Nanobody mutations against an archaeal DUF3227 domain

The target is a DUF3227 domain-containing protein from a Desulfurococcaceae archaeon.

Target sequence: MSKPKSGKSLPPLTDIITMLEHISEARGVFYLNLFITCLAGYAVNLWLGGLISSEELRKYFSKLCEVLISESYELDKDVMEIVTTLGSDTITEATYDEIINKILMIFKDMP

Starting nanobody, numbered sequentially along the chain: QVQLQESGGGLVQPGGSLRLSCAASGTLSSTLFVGWYRQAPGKERELVASINNDGIIYYAESVEGRFTISRDNVKNTLYLQMNSLKPEDTAMYYCRDSRTKSWGQGTQVTVSS

A model of the two together, with the target as the first chain:
């Protein structure tokens, strides 16, 4: 089945898992953190734009957290905090504003 | 290397509570996440709750609000407080050290009237 007419959606989680494996093997922790931060920013943008529901966002990041934890990926504290927050039951619009600000601060501190 | 021992499982009625313990023989200070998984008959093992040294906590959607994970660094022990238990919580519960991929032996939780 093809994507909805809007064309924007979250990448299949299996593709994300494959990319995490490649980045971990070939690049290192800086690019893992960058990849996850960018994915979080993209997902928040889809949610705020009404392209995915809060339940869809929550389930996606809850499963991503499970993979990150179970496969022992080592992420920076603030990046892991973003992912766990997005996967929680208590997501509100104010929570997403806080996440966006945290993402912007991560990018501001990049070399 | 870390050896893990679960305890505290048992038979409980729906709505009841249990507290699981996981005693570690090695240091947990080097682990990123230590947590609880469960496996019901015929199902795959799933992550229930996990906590790291920074205090970041993960809960599966099915248990959030009912289960509380905590860590006692003095006793080198991981806990899972399970409240408002439901029949679908019936499973073998395992603690796991994510860094070393160590598993415990498991403790059975059965929620049945």
């Amino acid at each position: 089945m093809s994507k909805p007419k809007s064309g924007k959606s979250l990448p299949p989680l299996t593709d994300i898992i494959t990319m995490l494996e490649h980045i971990s093997e070939a690049r290192g922790v800086f690019y893992l953190n960058l990849f996850i931060t960018c994915l979080a920013g993209y997902a928040v943008n889809l949610w705020l734009g009404g392209l995915i529901s809060s339940e869809e966002l929550r389930k996606y990041f809850s499963k991503l957290c499970e993979v990150l934890i179970s496969e022992s990926y080592e992420l920076d504290k603030d990046v892991m905090e973003i992912v766990t927050t997005l996967g929680s039951d208590t997501i509100t619009e104010a929570t997403y504003d806080e996440i966006i600000n945290k993402i912007l601060m991560i990018f501001k501190d990049m070399p | 290397q870390v050896q893990l021992q679960e305890s505290g499982g048992g038979l409980v009625q729906p709505g009841g509570s249990l507290r699981l313990s996981c005693a570690a023989s090695g240091t947990l200070s080097s682990t990123l996440f230590v947590g609880w998984y469960r496996q019901a008959p015929g199902k795959e093992r799933e992550l229930v709750a996990s906590i790291n040294n920074d205090g970041i906590i993960y809960y599966a959607e099915s248990v959030e609000g009912r289960f509380t994970i905590s860590r006692d660094n003095v006793k080198n022990t991981l806990y899972l407080q399970m409240n408002s238990l439901k029949p679908e919580d019936t499973a073998m519960y395992y603690c796991r050290d994510s860094r070393t991929k160590s598993w415990g032996q498991g403790t059975q939780v059965t929620v049945s009237s």

All structures and binding outcomes here were computed, and none was measured.

Trial 1 made Phe33Ser in the nanobody's CDR1 and ranked far worse than the starting design, the initial baseline. Phe33 had rested against the target's Ile69 and Met80, while the mutant had no reliable binding pose. A small polar side chain probably left that hydrophobic patch uncovered.

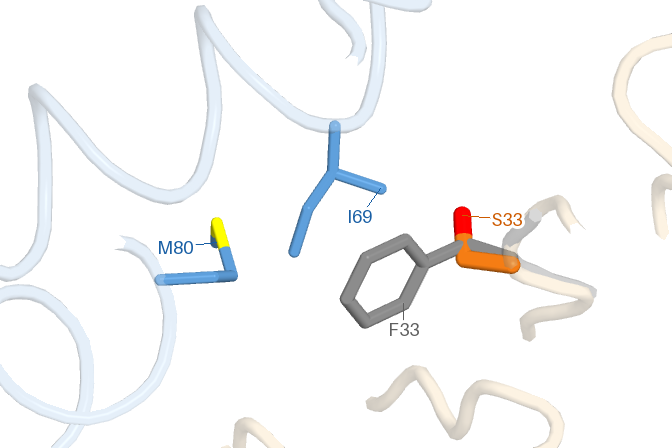
Phe33Ser overlaid on the baseline pose, with the old side chain gray, the new one orange, and target Ile69 and Met80 blue. Throughout, dashed lines are the polar contacts of just the one model drawn; the text follows the consensus of the predictions, so the two can differ.

Trial 2, Leu32Asn/Phe33Tyr/Tyr58Trp, ranked far below the baseline. Besides altering position 33, it replaced Leu32, which lay against target Glu74, and CDR2's Tyr58, which hydrogen-bonded to the target's Ser62 backbone and touched Cys65, Glu66 and Ile69. No dependable pose emerged, and the three effects could not be separated.

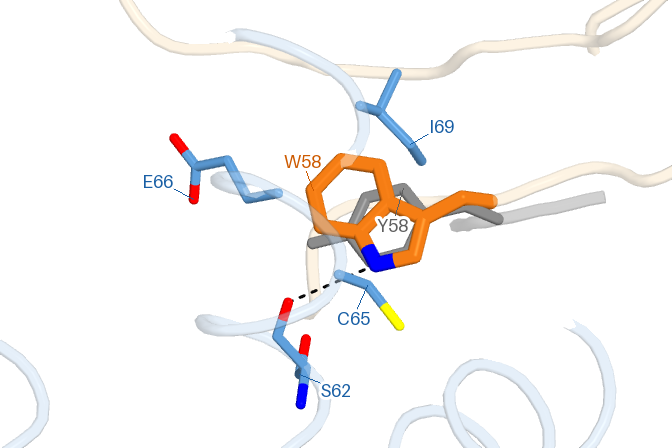
Tyr58Trp with target Ser62, Cys65, Glu66 and Ile69.

In trial 3, Ile56Asp ranked far worse. This CDR2 isoleucine had sat against target Met80, Glu81 and Thr84. Aspartate removed nonpolar surface and brought a negative charge toward Glu81, which may be why the mutant could not be placed with confidence.

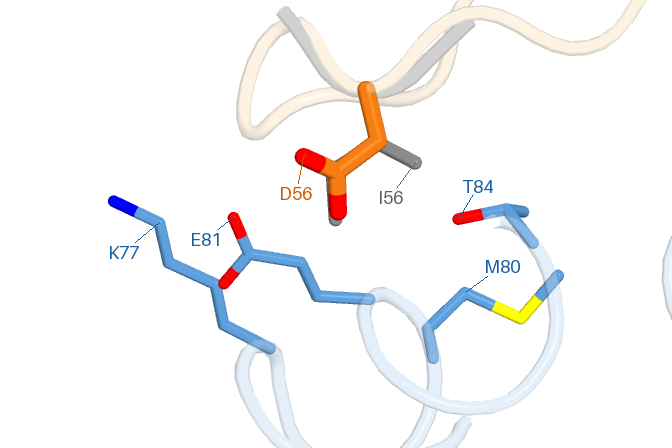
Ile56Asp on the baseline pose, near target Lys77, Met80, Glu81 and Thr84.

Phe33Val/Ile57Leu/Arg96Leu, trial 4, ranked much worse and gave no trustworthy pose. It removed the ring at 33, changed a CDR2 residue that only grazed target Thr84, and took away the CDR3 arginine that hydrogen-bonded to the target's Ser70 backbone. Leucine's side chain cannot make that bond, though any of the mutations could have contributed.

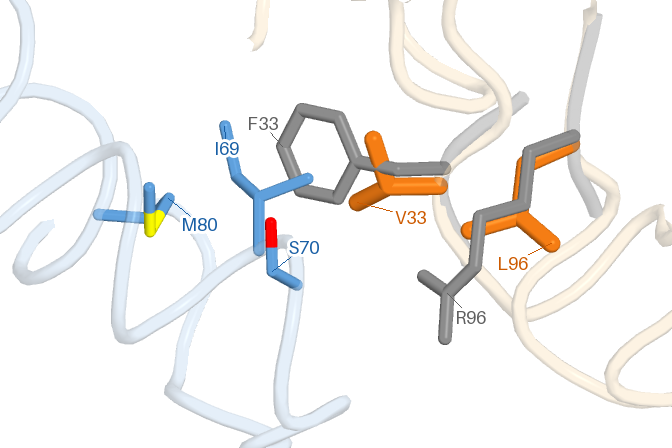
Phe33Val and Arg96Leu on the baseline pose, with target Ile69, Ser70 and Met80.

Trial 5 combined Ser50Asn/Tyr58Asn/Ser98Leu and fell far down the ranking. CDR2's Ser50 and Tyr58 had both touched target Ile69, and the backbone of CDR3's Ser98 had hydrogen-bonded to target Ser72. The mutant's placement was uncertain. Losing the broad tyrosine ring was a plausible cause, but it was not tested alone.

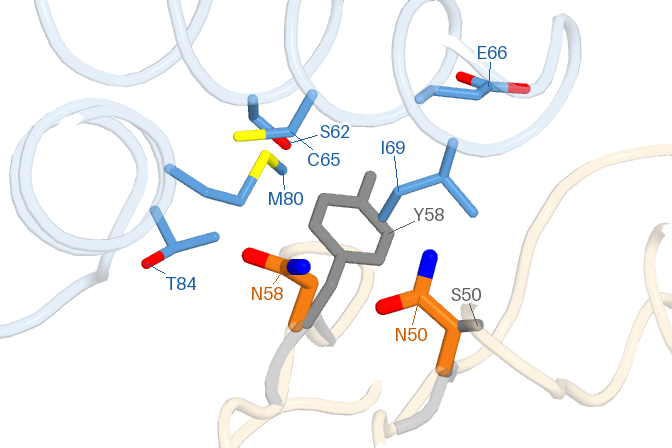
Tyr58Asn and Ser50Asn on the baseline pose, with target Ser62, Cys65, Glu66, Ile69, Met80 and Thr84.

Ile57Pro ranked far worse in trial 6, with no convincing pose. Ile57's marginal contact with target Thr84 did not explain this. Proline restricts the backbone and lacks an amide hydrogen, so it may have displaced the nanobody's neighboring Ile56 and Tyr58.

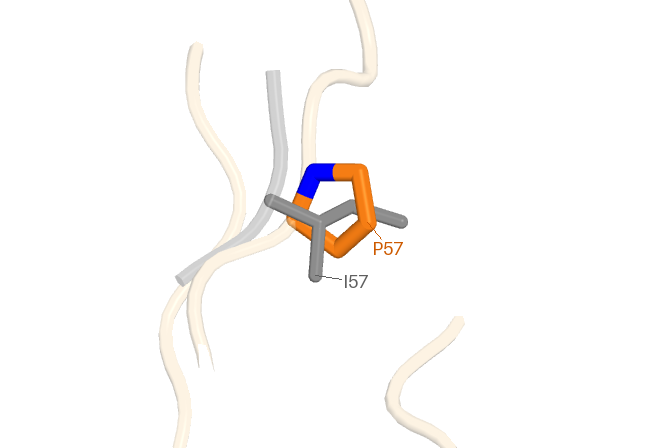
Ile57Pro on the baseline pose, with no target residue close enough to draw.

With Phe33Glu, trial 7 ranked well below the baseline, another large drop. No reliable pose was found. A carboxylate is costly to bury and presumably suited target Ile69 and Met80 much less than the ring had.

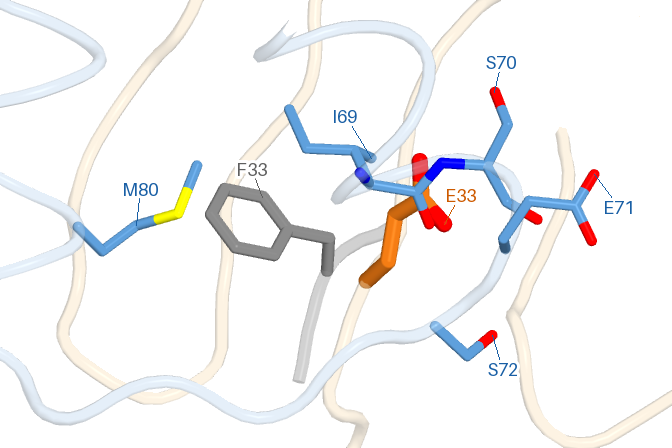
Phe33Glu on the baseline pose, beside target Ile69, Ser70, Glu71, Ser72 and Met80.

Trial 8 made Lys101Thr in CDR3, which ranked far worse and had no dependable pose. The lysine had only brushed target Glu71 and Ser72, so direct contacts did not account for the loss. An effect on loop shape or on attraction to the acidic surface was possible.

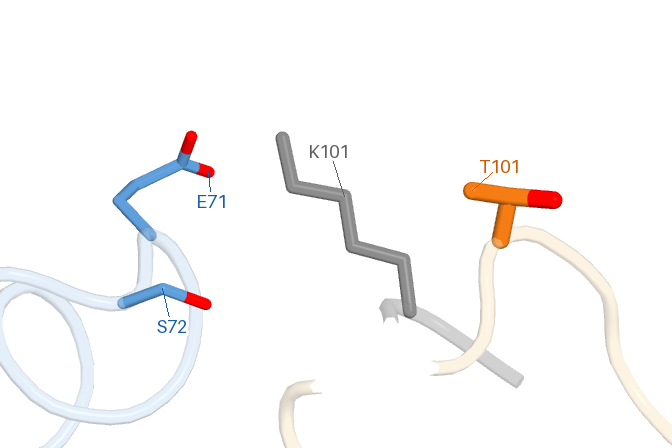
Lys101Thr on the baseline pose, near target Glu71 and Ser72.

Phe33Met, in trial 9, ranked much worse. Methionine kept the hydrophobic character facing target Ile69 and Met80, yet the mutant could not be confidently positioned. This suggested that the site needed a flat, rigid ring as well as nonpolar bulk.

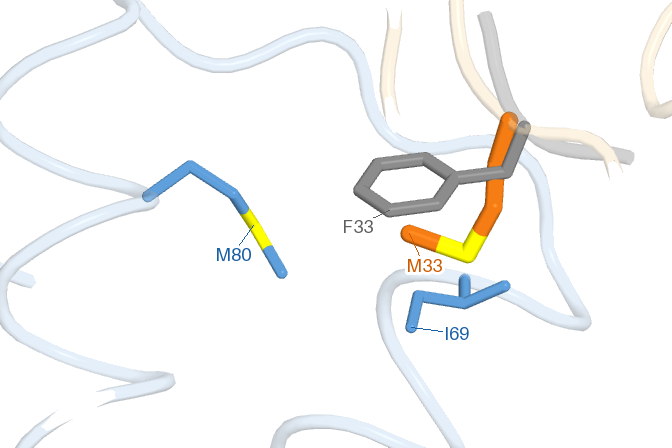
Phe33Met on the baseline pose, with target Ile69 and Met80.

In trial 10, Val34Ile ranked better and became the baseline. Neither residue at this CDR1 position made steady contact with the target, and framework Glu61 lost its packing against target Arg58, so the contacts did not explain the gain. The extra carbon may have filled space within the nanobody and steadied the adjacent Phe33.

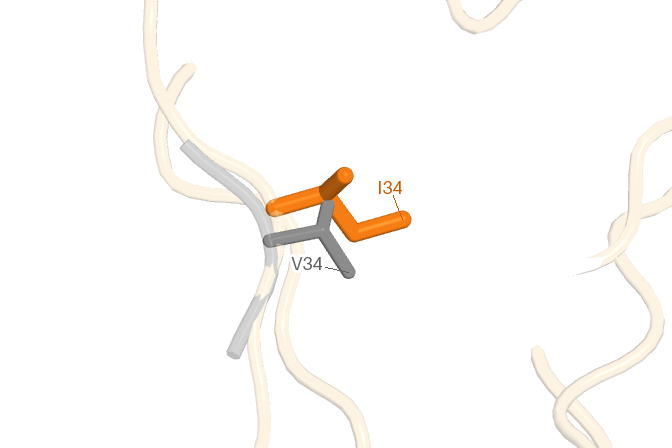
Val34Ile, with no target residue close enough to draw.

Trial 11 added Phe33Tyr/Asp54Tyr/Ser98Asn to this baseline and ranked far worse, without a credible pose. Phe33 had covered target Ile69 and Met80, and Ser98 had hydrogen-bonded to the target's Ser72 and Ile69 backbone. CDR2's Asp54 had lain against target Lys77, so tyrosine there removed a complementary charge, one possible cause among several.

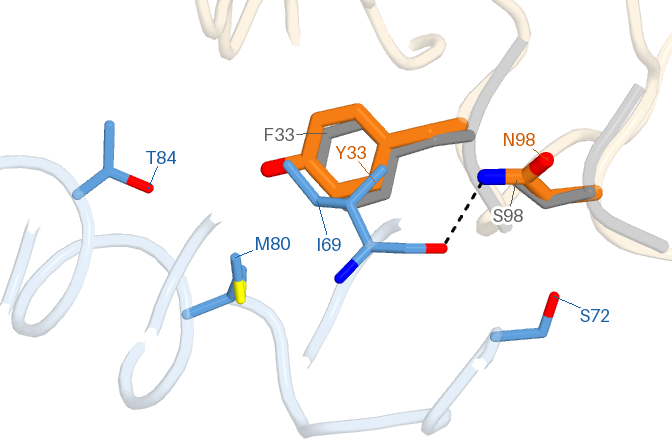
Phe33Tyr and Ser98Asn with target Ile69, Ser72, Met80 and Thr84.

A much worse ranking came from Ser50Gly/Ile57Asp/Tyr58Ala in trial 12. It trimmed two side chains that had touched target Ile69, including the ring that also covered Cys65, and put a charge at 57. CDR2 probably lost too much contact surface to give a reliable pose, though no single mutation could be blamed.

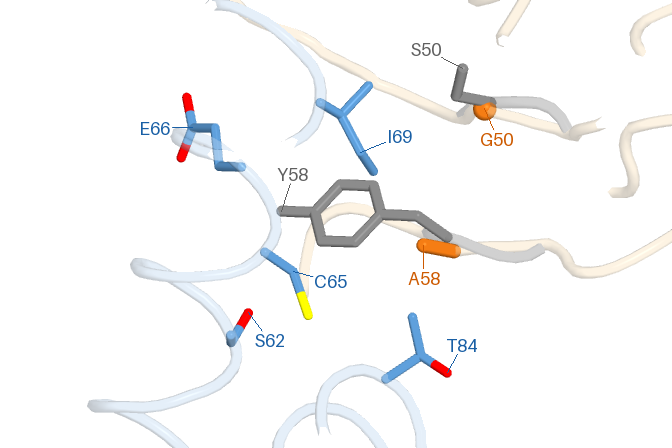
Tyr58Ala and Ser50Gly on the baseline pose, with target Ser62, Cys65, Glu66, Ile69 and Thr84.

Arg96Tyr, trial 13, ranked far worse, and its placement was uncertain. Arginine's long, flexible side chain is well suited to reaching a backbone carbonyl such as that of target Ser70. A stiff, uncharged ring likely could not reproduce the hydrogen bond.

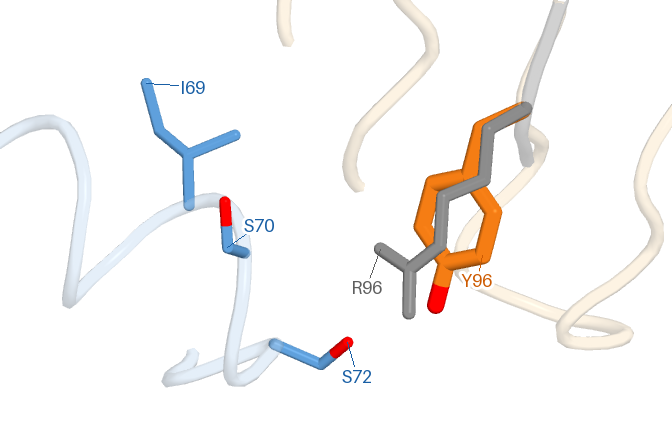
Arg96Tyr on the baseline pose, near target Ile69, Ser70 and Ser72.

Trial 14, Phe33Met/Ile56Arg/Arg96His, ranked far beneath the baseline with no trustworthy pose. It disturbed the ring on target Ile69 and Met80, the packing along Lys77 to Thr84, and the bond to Ser70 all at once. Phe33Met had already been very costly alone, so little could be learned about the other two.

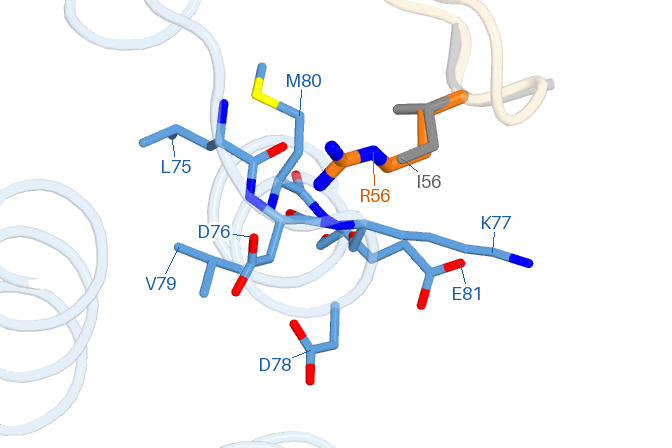
Ile56Arg on the baseline pose, beside target residues Leu75 through Glu81.

Ile56Val ranked worse in trial 15. Valine still met target Met80, Glu81 and Thr84 but no longer reached Lys77, while nanobody Glu61 regained its packing on target Arg58. Together with the aspartate result, this suggested that both hydrophobicity and reach mattered at 56.

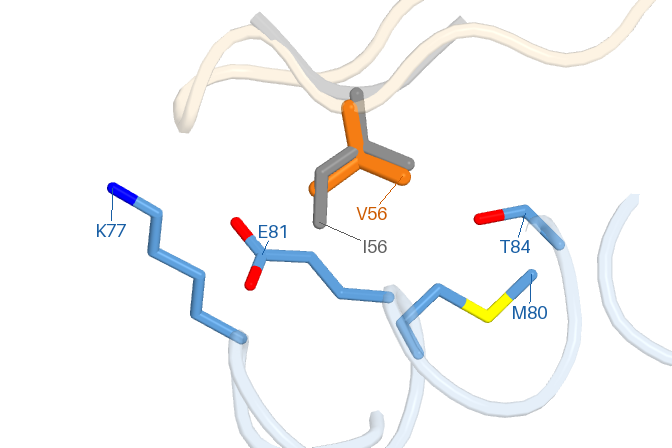
Ile56Val with target Lys77, Met80, Glu81 and Thr84.

For trial 16, Thr31Arg/Leu32Val/Tyr58Arg ranked much worse. In CDR1, Thr31 had hydrogen-bonded to target Glu74 and Leu32 had touched Ser72 and Glu74, while Tyr58 had covered target Cys65 and Ile69. Arginine seemed a poor match for that nonpolar pair, but with three mutations and no reliable pose the cause stayed open.

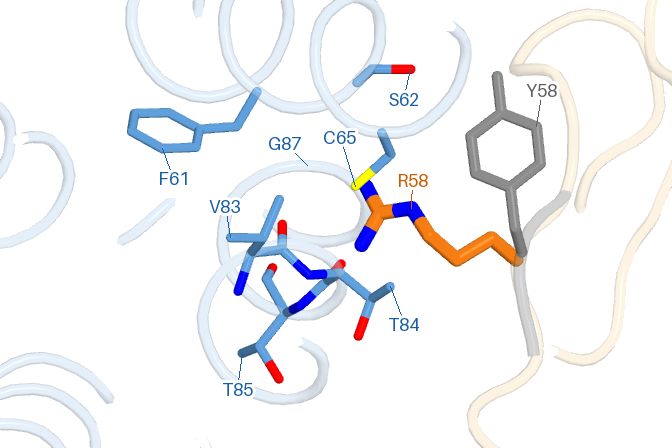
Tyr58Arg on the baseline pose, with target Phe61, Ser62, Cys65, Val83, Thr84, Thr85 and Gly87.

Trial 17, Phe33Tyr/Ser98Asn/Arg99Asp, ranked better and was carried forward as the baseline. Tyr33 kept the packing on target Ile69 and Met80, extended it to Leu68, Ser72 and Tyr73, and hydrogen-bonded to the Tyr73 backbone, presumably through its hydroxyl. Asn98 kept the bond to the target's Ile69 backbone but lost the one to Ser72. Asp99 now bonded to Ser72, where Arg99 had made no steady contact.

Trial 11 had shared the mutations at 33 and 98, so the difference lay in keeping Asp54, adding Asp99, or both. No individual mutation could take the credit.

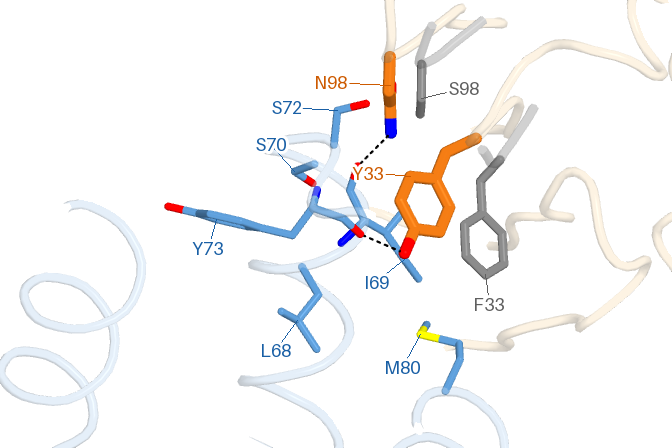
Phe33Tyr and Ser98Asn with target Leu68, Ile69, Ser70, Ser72, Tyr73 and Met80.

Leu32Tyr ranked about the same in trial 18 and was not kept. Tyrosine retained the contact with target Glu74 and gained a hydrogen bond to the Leu75 backbone, but lost Ser72. Nanobody Tyr33 also lost target Leu68, and Asp99 came near the like-charged Glu74. The gains and losses apparently canceled.

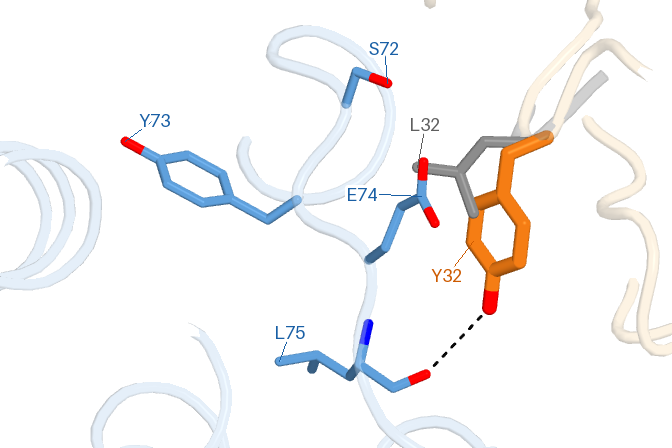
Leu32Tyr with target Ser72, Tyr73, Glu74 and Leu75.

The best design overall came from trial 17 and carried Phe33Tyr/Val34Ile/Ser98Asn/Arg99Asp. It ranked far better than the start, and its predicted interface was moderately confident.

Final sequence: QVQLQESGGGLVQPGGSLRLSCAASGTLSSTLYIGWYRQAPGKERELVASINNDGIIYYAESVEGRFTISRDNVKNTLYLQMNSLKPEDTAMYYCRDNDTKSWGQGTQVTVSS

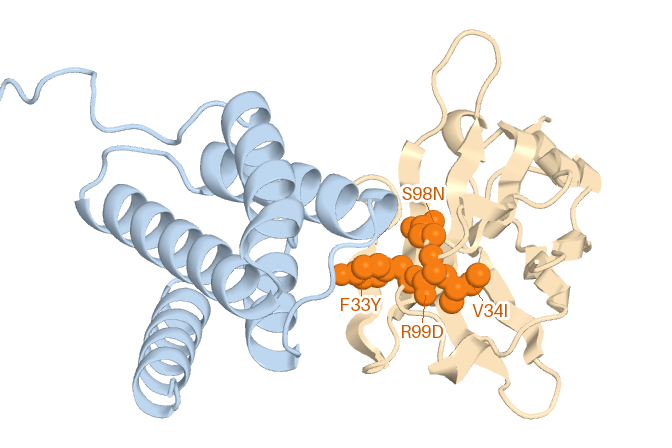
The final complex, with the target pale blue, the nanobody pale orange, and side chains that differ from the start as orange spheres.

The predictions favored a binder that covered the target's nonpolar surface around Ile69 and Met80. That meant an aromatic ring at nanobody position 33, with tyrosine also able to bond to the target's Tyr73 backbone, and a full-length isoleucine at 56. Tyr58 covered target Cys65 and Ile69 and bonded to Ser62, although it was only ever replaced alongside other mutations. Nanobody Leu47 and Ser50 completed the packing on Ile69, and Asp54 lay against target Lys77.

Along the target's Ile69 to Ser72 stretch, the predictions favored hydrogen-bonding side chains: Arg96 and framework Tyr37 for Ser70, and Asn98 and Asp99, as part of a combination, for the Ile69 backbone and Ser72. Isoleucine was preferred at nanobody position 34 despite making no steady contact, and 32 accepted leucine or tyrosine. The changes predicted to be harmful were nonaromatic residues at 33, a shorter or acidic side chain at 56, proline at 57, tyrosine at 96 and threonine at 101. The results at 57 and 101 showed that even residues with little target contact could matter greatly to the ranking.